Tuning a nanobody against an EexN family lipoprotein

The target is an EexN family lipoprotein from Candidatus Enterovibrio escacola: MFQYLRLLLLAIVLVGCGEATYDVDYYASHDTERLEKLDWCKKSMDRKLLTNCLNALDADTDIKIKKMFGDGFPRT

The starting nanobody is: EVQLVESGGGLVQAGGSLRLSCVASGILDENDLLAWYRQPPGNERDWVATIAVGVILYADSVKGRFTVSRDNAKNTLYLQMNSLEPEDTATYYCWDFDNKIWGQGTLVTVSS

Folding the sequences together gives this model.
Amino acid sequence: MFQYLRLLLLAIVLVGCGEATYDVDYYASHDTERLEKLDWCKKSMDRKLLTNCLNALDADTDIKIKKMFGDGFPRT
Amino acid sequence: EVQLVESGGGLVQAGGSLRLSCVASGILDENDLLAWYRQPPGNERDWVATIAVGVILYADSVKGRFTVSRDNAKNTLYLQMNSLEPEDTATYYCWDFDNKIWGQGTLVTVSS
Repeated sequence: MFQYLRLLLLAIVLVGCGEATYDVDYYASHDTERLEKLDWCKKSMDRKLLTNCLNALDADTDIKIKKMFGDGFPRT
Repeated sequence: EVQLVESGGGLVQAGGSLRLSCVASGILDENDLLAWYRQPPGNERDWVATIAVGVILYADSVKGRFTVSRDNAKNTLYLQMNSLEPEDTATYYCWDFDNKIWGQGTLVTVSS
């Protein structure tokens, strides 16, 4: 289990940077991975600027906006 | 656990300004999507503004007059309302989308 470092959360386990870079579309389609990444990202200011953290946050924000307003213009 | 409390409402003449505050009693996650809604007397609750990291949105009826902002250090959401019109009369609510929590509301009355 903890040997599955090649995925997002376990790539960080041992030595810091070396994790594969994922884009916004990836995180938008992988809910569990996105949420776990976001929890990891907010634990320090240095992490929040990492590409995967920015992309995970962008995906999460887009999903919330879509849920709040649907796919189109917000309704009143 | 987390509670939202709005304040700053009151009676104001048309053309005037008010600033509403929404203070959280617990820790607000900085990544939460926060919003202002309003409910005119006898009407449904309408969306006013949304703020999230990297995103600020406004209803067409308030664009250019209202400004939403957030102070994470104070766990506070703000709504600056300028050029108020009688049609802005409503109870204003803050909303935390992530926690699904409404505040209790603050009444704004705009007289002509």

Every structure and binding effect here is computed, and none has been measured. Numbering runs sequentially along each chain, and all mutations are in the nanobody.

The design sits against a largely helical surface. Its Leu33 and Phe97 lie against the target's Lys64 and Met68, while its Asp29, Glu30 and Asp98 form salt bridges with the target's Lys42, Lys48 and Lys64, respectively.

The first step changes Glu30 to Asp, Ala52 to Gly and Phe97 to Ala. Glu30 pairs with the target's Lys48, Ala52 grazes Thr61, and Phe97 covers Lys64, Lys67 and Met68. Predicted binding weakens, so the start stays. The pose shifts and the shorter side chains hardly reach the target, which probably explains the loss.

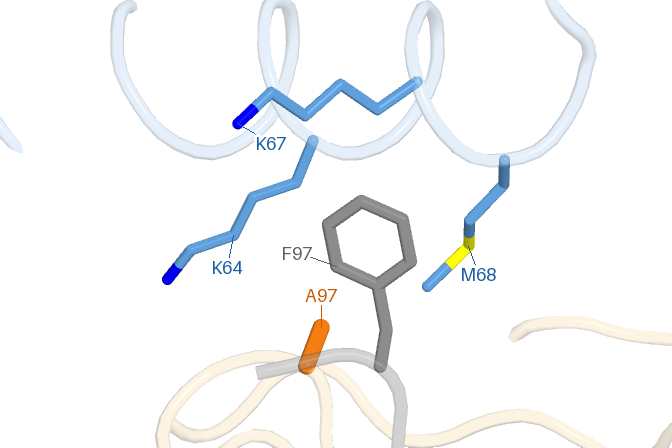
Phe97 to Ala near Lys64, Lys67 and Met68, with the old side chain gray, the new one orange and target residues blue. Here and below, any dashes link polar atoms that lie close in one sampled model; the text follows the consensus of the predictions, so the two can differ.

Next come Leu33 to Phe and Phe97 to Leu. Leu33 touches the target's Lys64, Ile65 and Met68, overlapping Phe97's patch. This variant is predicted to bind more tightly and becomes the best design so far. Phe33 reaches Thr61 but leaves Met68, while Leu97 keeps Lys64 and Met68. The redistributed bulk may fit the helix better.

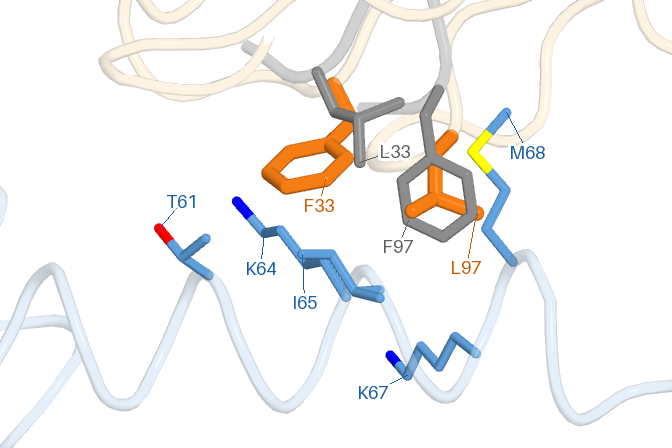
Leu33 to Phe and Phe97 to Leu beside the target's Thr61, Lys64 and Met68.

Phe33 to Leu, at the target's Thr61, Lys64 and Ile65, is then joined by Gly54 to Leu and Lys100 to Glu, where neither old residue has a steady contact. The model favors binding, and all three carry forward. Leu33 meets Lys64 and Met68, Leu54 reaches the target's Leu57, Asp58 and Thr61, and Glu100 pairs with Lys67. Added packing and complementary charge could both help.

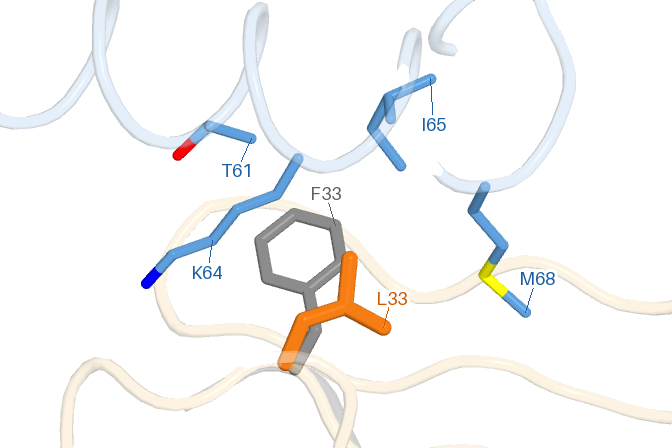
Phe33 to Leu among the target's Thr61, Lys64, Ile65 and Met68.

Thr50 to Gly removes a side chain resting on the target's Met68. Predicted binding is about the same, and Thr50 stays. Glycine makes no steady contact, so the threonine's contact seems dispensable.

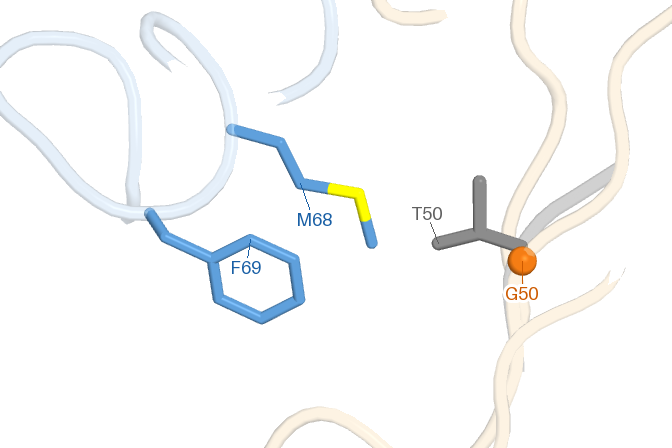
Thr50 to Gly near the target's Met68 and Phe69.

Another step combines Asp29 to Tyr, Asn31 to Thr and Val53 to Leu. Asp29 pairs with the target's Lys42 near Asp39, Asn31 makes a backbone hydrogen bond to Lys64, and Val53 touches the target's Leu57. The variant is much less likely to bind, by the model, and is dropped. Tyr29 leans on Lys42, and Thr31 and Leu53 on the target's Leu57, apparently a poor exchange for the lost polar bonds.

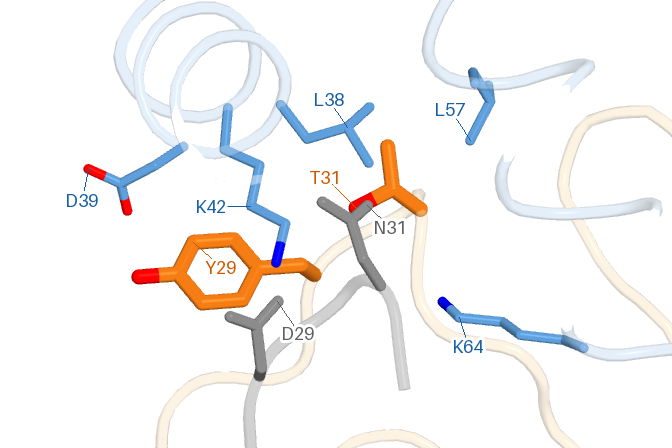
Asn31 to Thr and Asp29 to Tyr near the target's Lys42, Leu57 and Lys64.

Thr50 to Leu, Leu57 to His and Asp98 to Tyr alter residues that meet the target's Met68, Phe69 and Lys64, respectively. Predicted binding falls sharply, and the set is discarded. The model cannot place this variant reliably, so contacts offer no explanation.

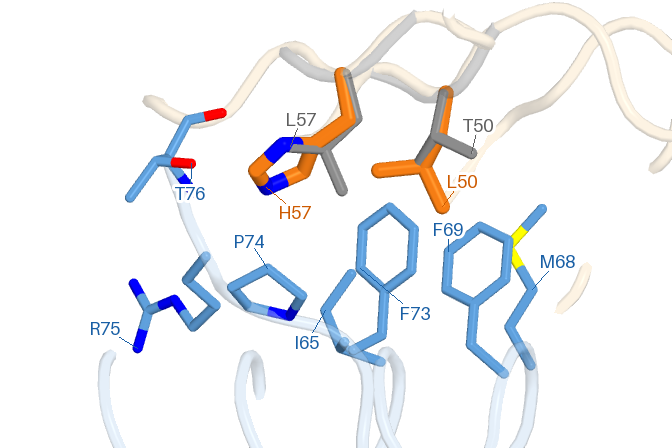
Leu57 to His and Thr50 to Leu, laid onto the earlier design's pose, near the target's Met68, Phe69 and Phe73.

Leu33 to Phe is now tried alone, where leucine touches the target's Lys64 and Met68. It is predicted to bind more tightly and is kept. The ring holds both contacts and adds Thr61 and Ile65, likely covering the helix more fully. The earlier gain with leucine therefore probably came from the accompanying mutations.

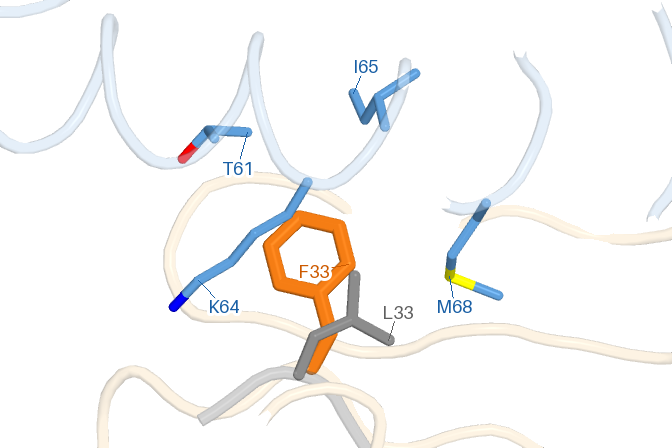
Leu33 to Phe against the target's Thr61, Lys64, Ile65 and Met68.

Asp32 to Thr, Ala52 to Gly and Asn99 to Leu all replace residues without steady target contacts. Binding becomes more likely, by the model, making this the best design so far. Thr32 only brushes the target's Lys64 and the others stay clear, so contacts do not explain the gain.

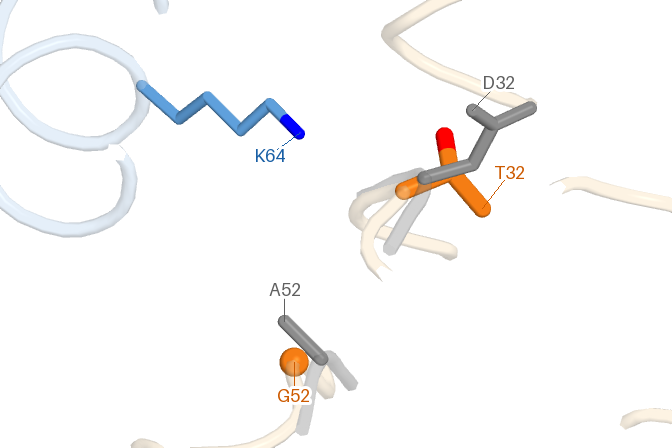
Asp32 to Thr and Ala52 to Gly, with the target's Lys64.

The following step makes Leu54 to Val, Leu97 to Glu and Asp98 to Glu. Leu54 spans the target's Leu57, Asp58 and Thr61, Leu97 covers Lys64, Lys67 and Met68, and Asp98 pairs with Lys64. The result is predicted to bind more weakly and is set aside. Glu97 bridges both lysines but loses Met68, Val54 retains only Thr61, and Glu98 keeps its bridge but approaches the target's Asp60. Lost packing and repulsion may outweigh the new salt bridges.

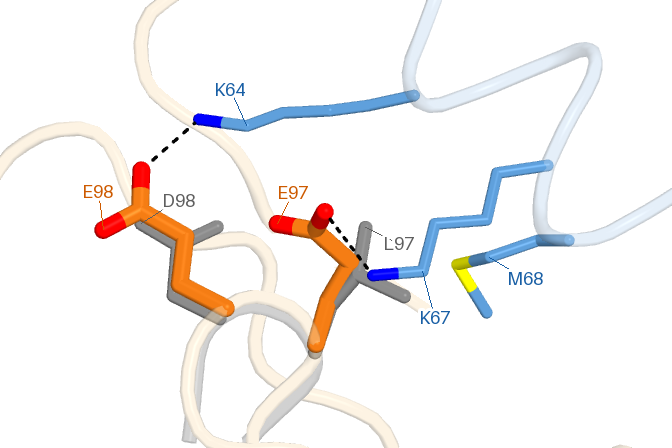
Leu97 to Glu and Asp98 to Glu beside the target's Lys64, Lys67 and Met68.

Phe33 to Trp enlarges the ring lying across the target's Thr61, Lys64, Ile65 and Met68. Predicted binding is far weaker, so Phe33 stays. Tryptophan misses Met68, and the nanobody's Leu54 loses Asp58 and Thr61, suggesting that the ring is too large for this space.

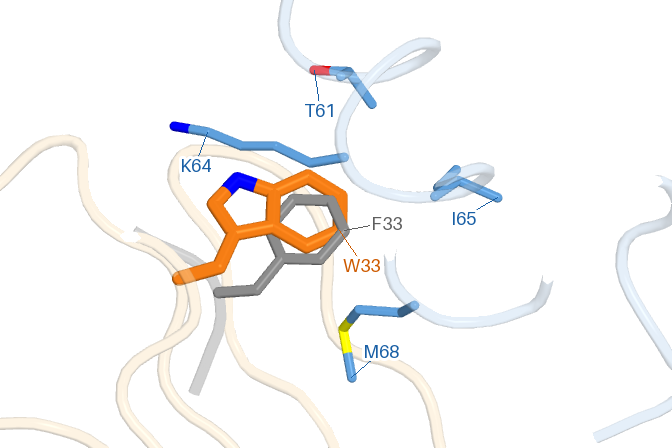
Phe33 to Trp at the target's Thr61, Lys64, Ile65 and Met68.

Trp95 to Val shrinks a side chain that touches the target's Met68. By the model, binding becomes much less likely, and tryptophan is retained. Valine has no steady contact, while the nanobody's Phe33 loses Met68 and its Leu97 loses Lys64. Trp95 may support its neighbors as well as touching the target.

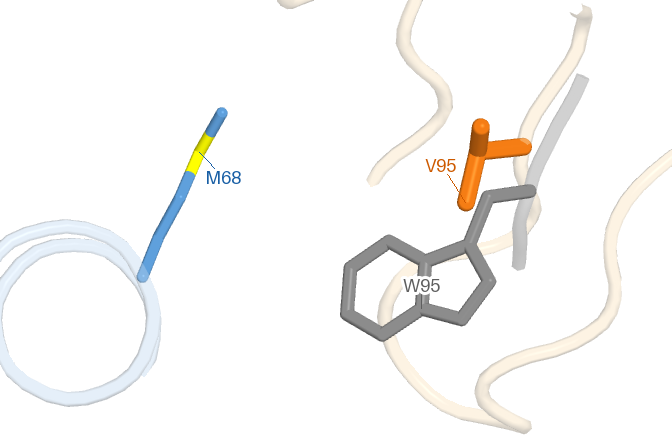
Trp95 to Val near the target's Met68.

Asp29 to Glu, Leu54 to Asp and Leu57 to Phe come together. Asp29 pairs with the target's Lys42, Leu54 lies over the target's Leu57, Asp58 and Thr61, and the nanobody's Leu57 meets Phe69, Phe73 and Arg75. Weaker binding is predicted, and none is kept. Glu29 preserves the bridge and Phe57 adds Ile65, but Asp54 loses contact, perhaps because an acid suits neither a leucine nor another acid.

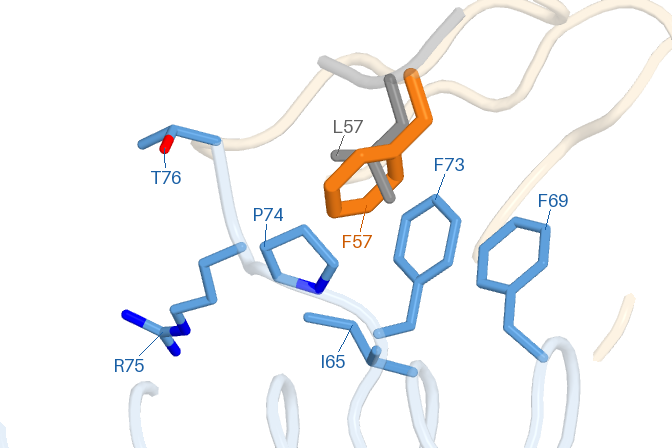
Leu57 to Phe among the target's Ile65, Phe69, Phe73 and Arg75.

With Leu54 to Ala and Leu97 to His, the leucines over the target's Thr61 and Met68, respectively, are both replaced. This pair is predicted to bind much more weakly and is dropped. Ala54 just grazes the target's Leu57, while His97 still reaches Lys64, Lys67 and Met68. Lost bulk at 54 and added polarity at 97 are both plausible causes.

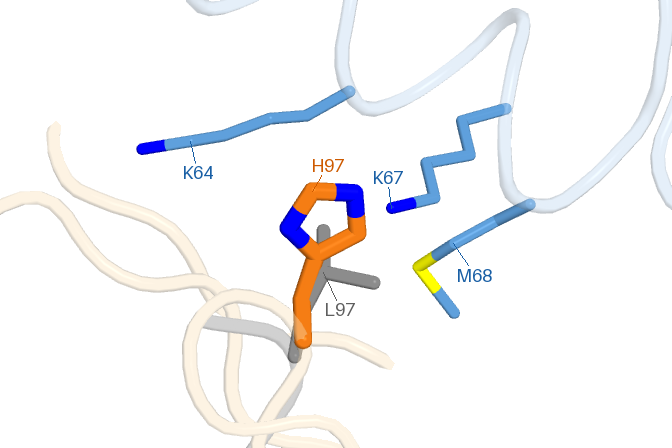
Leu97 to His beside the target's Lys64, Lys67 and Met68.

Thr50 to Tyr and Leu97 to Asp change two residues touching the target's Met68. The model rates binding far less likely, so both originals stay. Tyr50 reaches Met68 and Phe69, but Asp97 has only a salt bridge to Lys67. Lost nonpolar cover at 97, or crowding at 50, may be responsible.

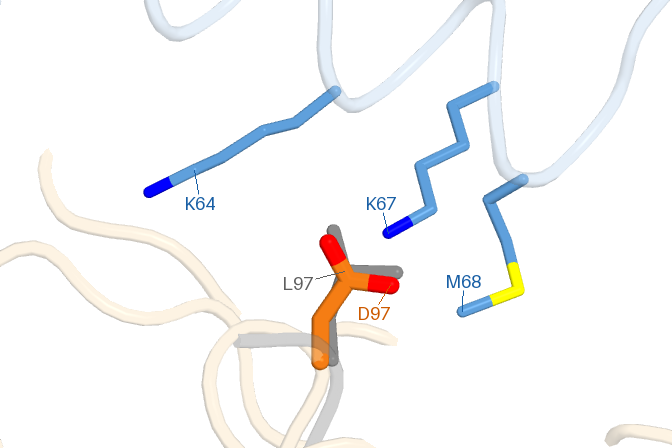
Leu97 to Asp near the target's Lys64, Lys67 and Met68.

Phe33 to Trp is paired with Trp95 to Asp, again where both old residues touch the target's Met68. Predicted binding drops steeply, and the pair is rejected. Trp33 meets only Thr61 and Lys64, and Asp95 has no steady partner. Uncovering Met68 is a likely cost, consistent with the single mutations at these positions.

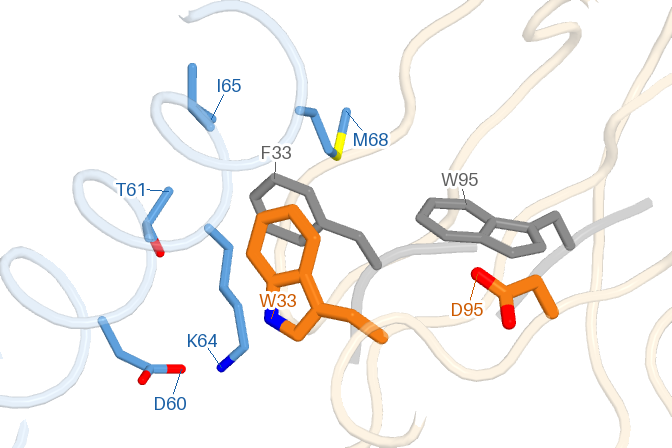
Phe33 to Trp and Trp95 to Asp around the target's Thr61, Lys64 and Met68.

Phe33 to Leu and Glu100 to Gly replace the ring across the target's helix and the acid paired with its Lys67. The variant is predicted to bind more weakly and is not kept. Leu33 retains only Lys64 and Ile65, and Gly100 has no steady contact. Reduced packing and the missing bridge may both matter.

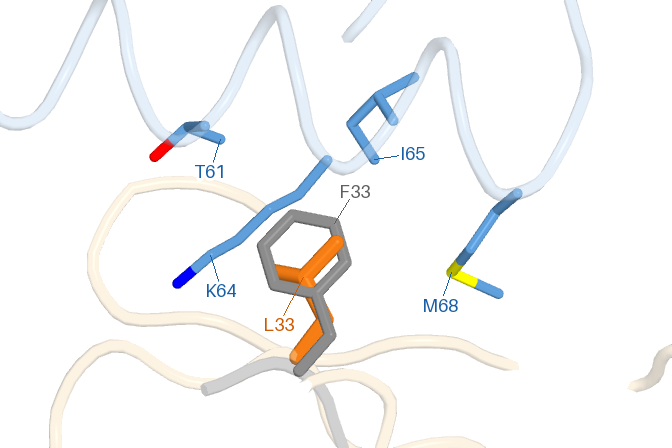
Phe33 to Leu beside the target's Thr61, Lys64, Ile65 and Met68.

The best design overall carries Thr32, Phe33, Gly52, Leu54, Leu97, Leu99 and Glu100. It has a confidently modelled interface and is predicted to bind far more tightly than the start: EVQLVESGGGLVQAGGSLRLSCVASGILDENTFLAWYRQPPGNERDWVATIGVLVILYADSVKGRFTVSRDNAKNTLYLQMNSLEPEDTATYYCWDLDLEIWGQGTLVTVSS

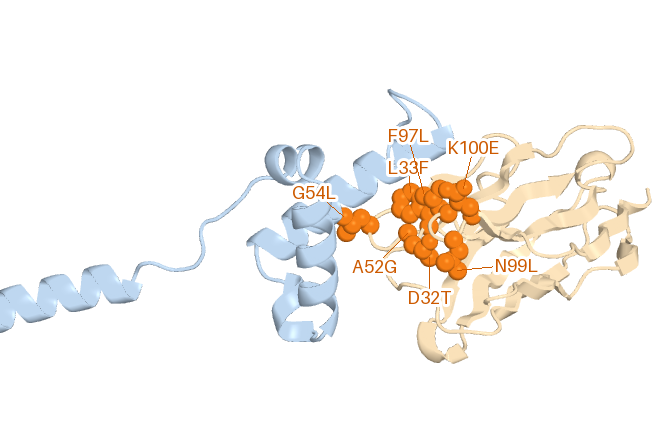
The final complex, with the target pale blue, the nanobody pale orange and side chains that differ from the start as orange spheres.

The predictions favor well-fitted nonpolar cover over the target's helix from Leu57 to Met68. The clearest preferences are Phe at nanobody position 33, over both Leu and Trp, and Trp at 95, over Val. Leucines at 54 and 97 also look favorable, though they were only changed alongside other residues. The nanobody's Trp47 and Leu57 extend the cover to the target's Phe69 and Phe73.

Around that patch, the favored design places acids at 29, 30, 98 and 100, facing the target's Lys42, Lys48, Lys64 and Lys67. The predictions argue against an oversized ring at 33, against shrinking 95 and, more tentatively, against small or polar residues at 54 and 97, even when they add a salt bridge.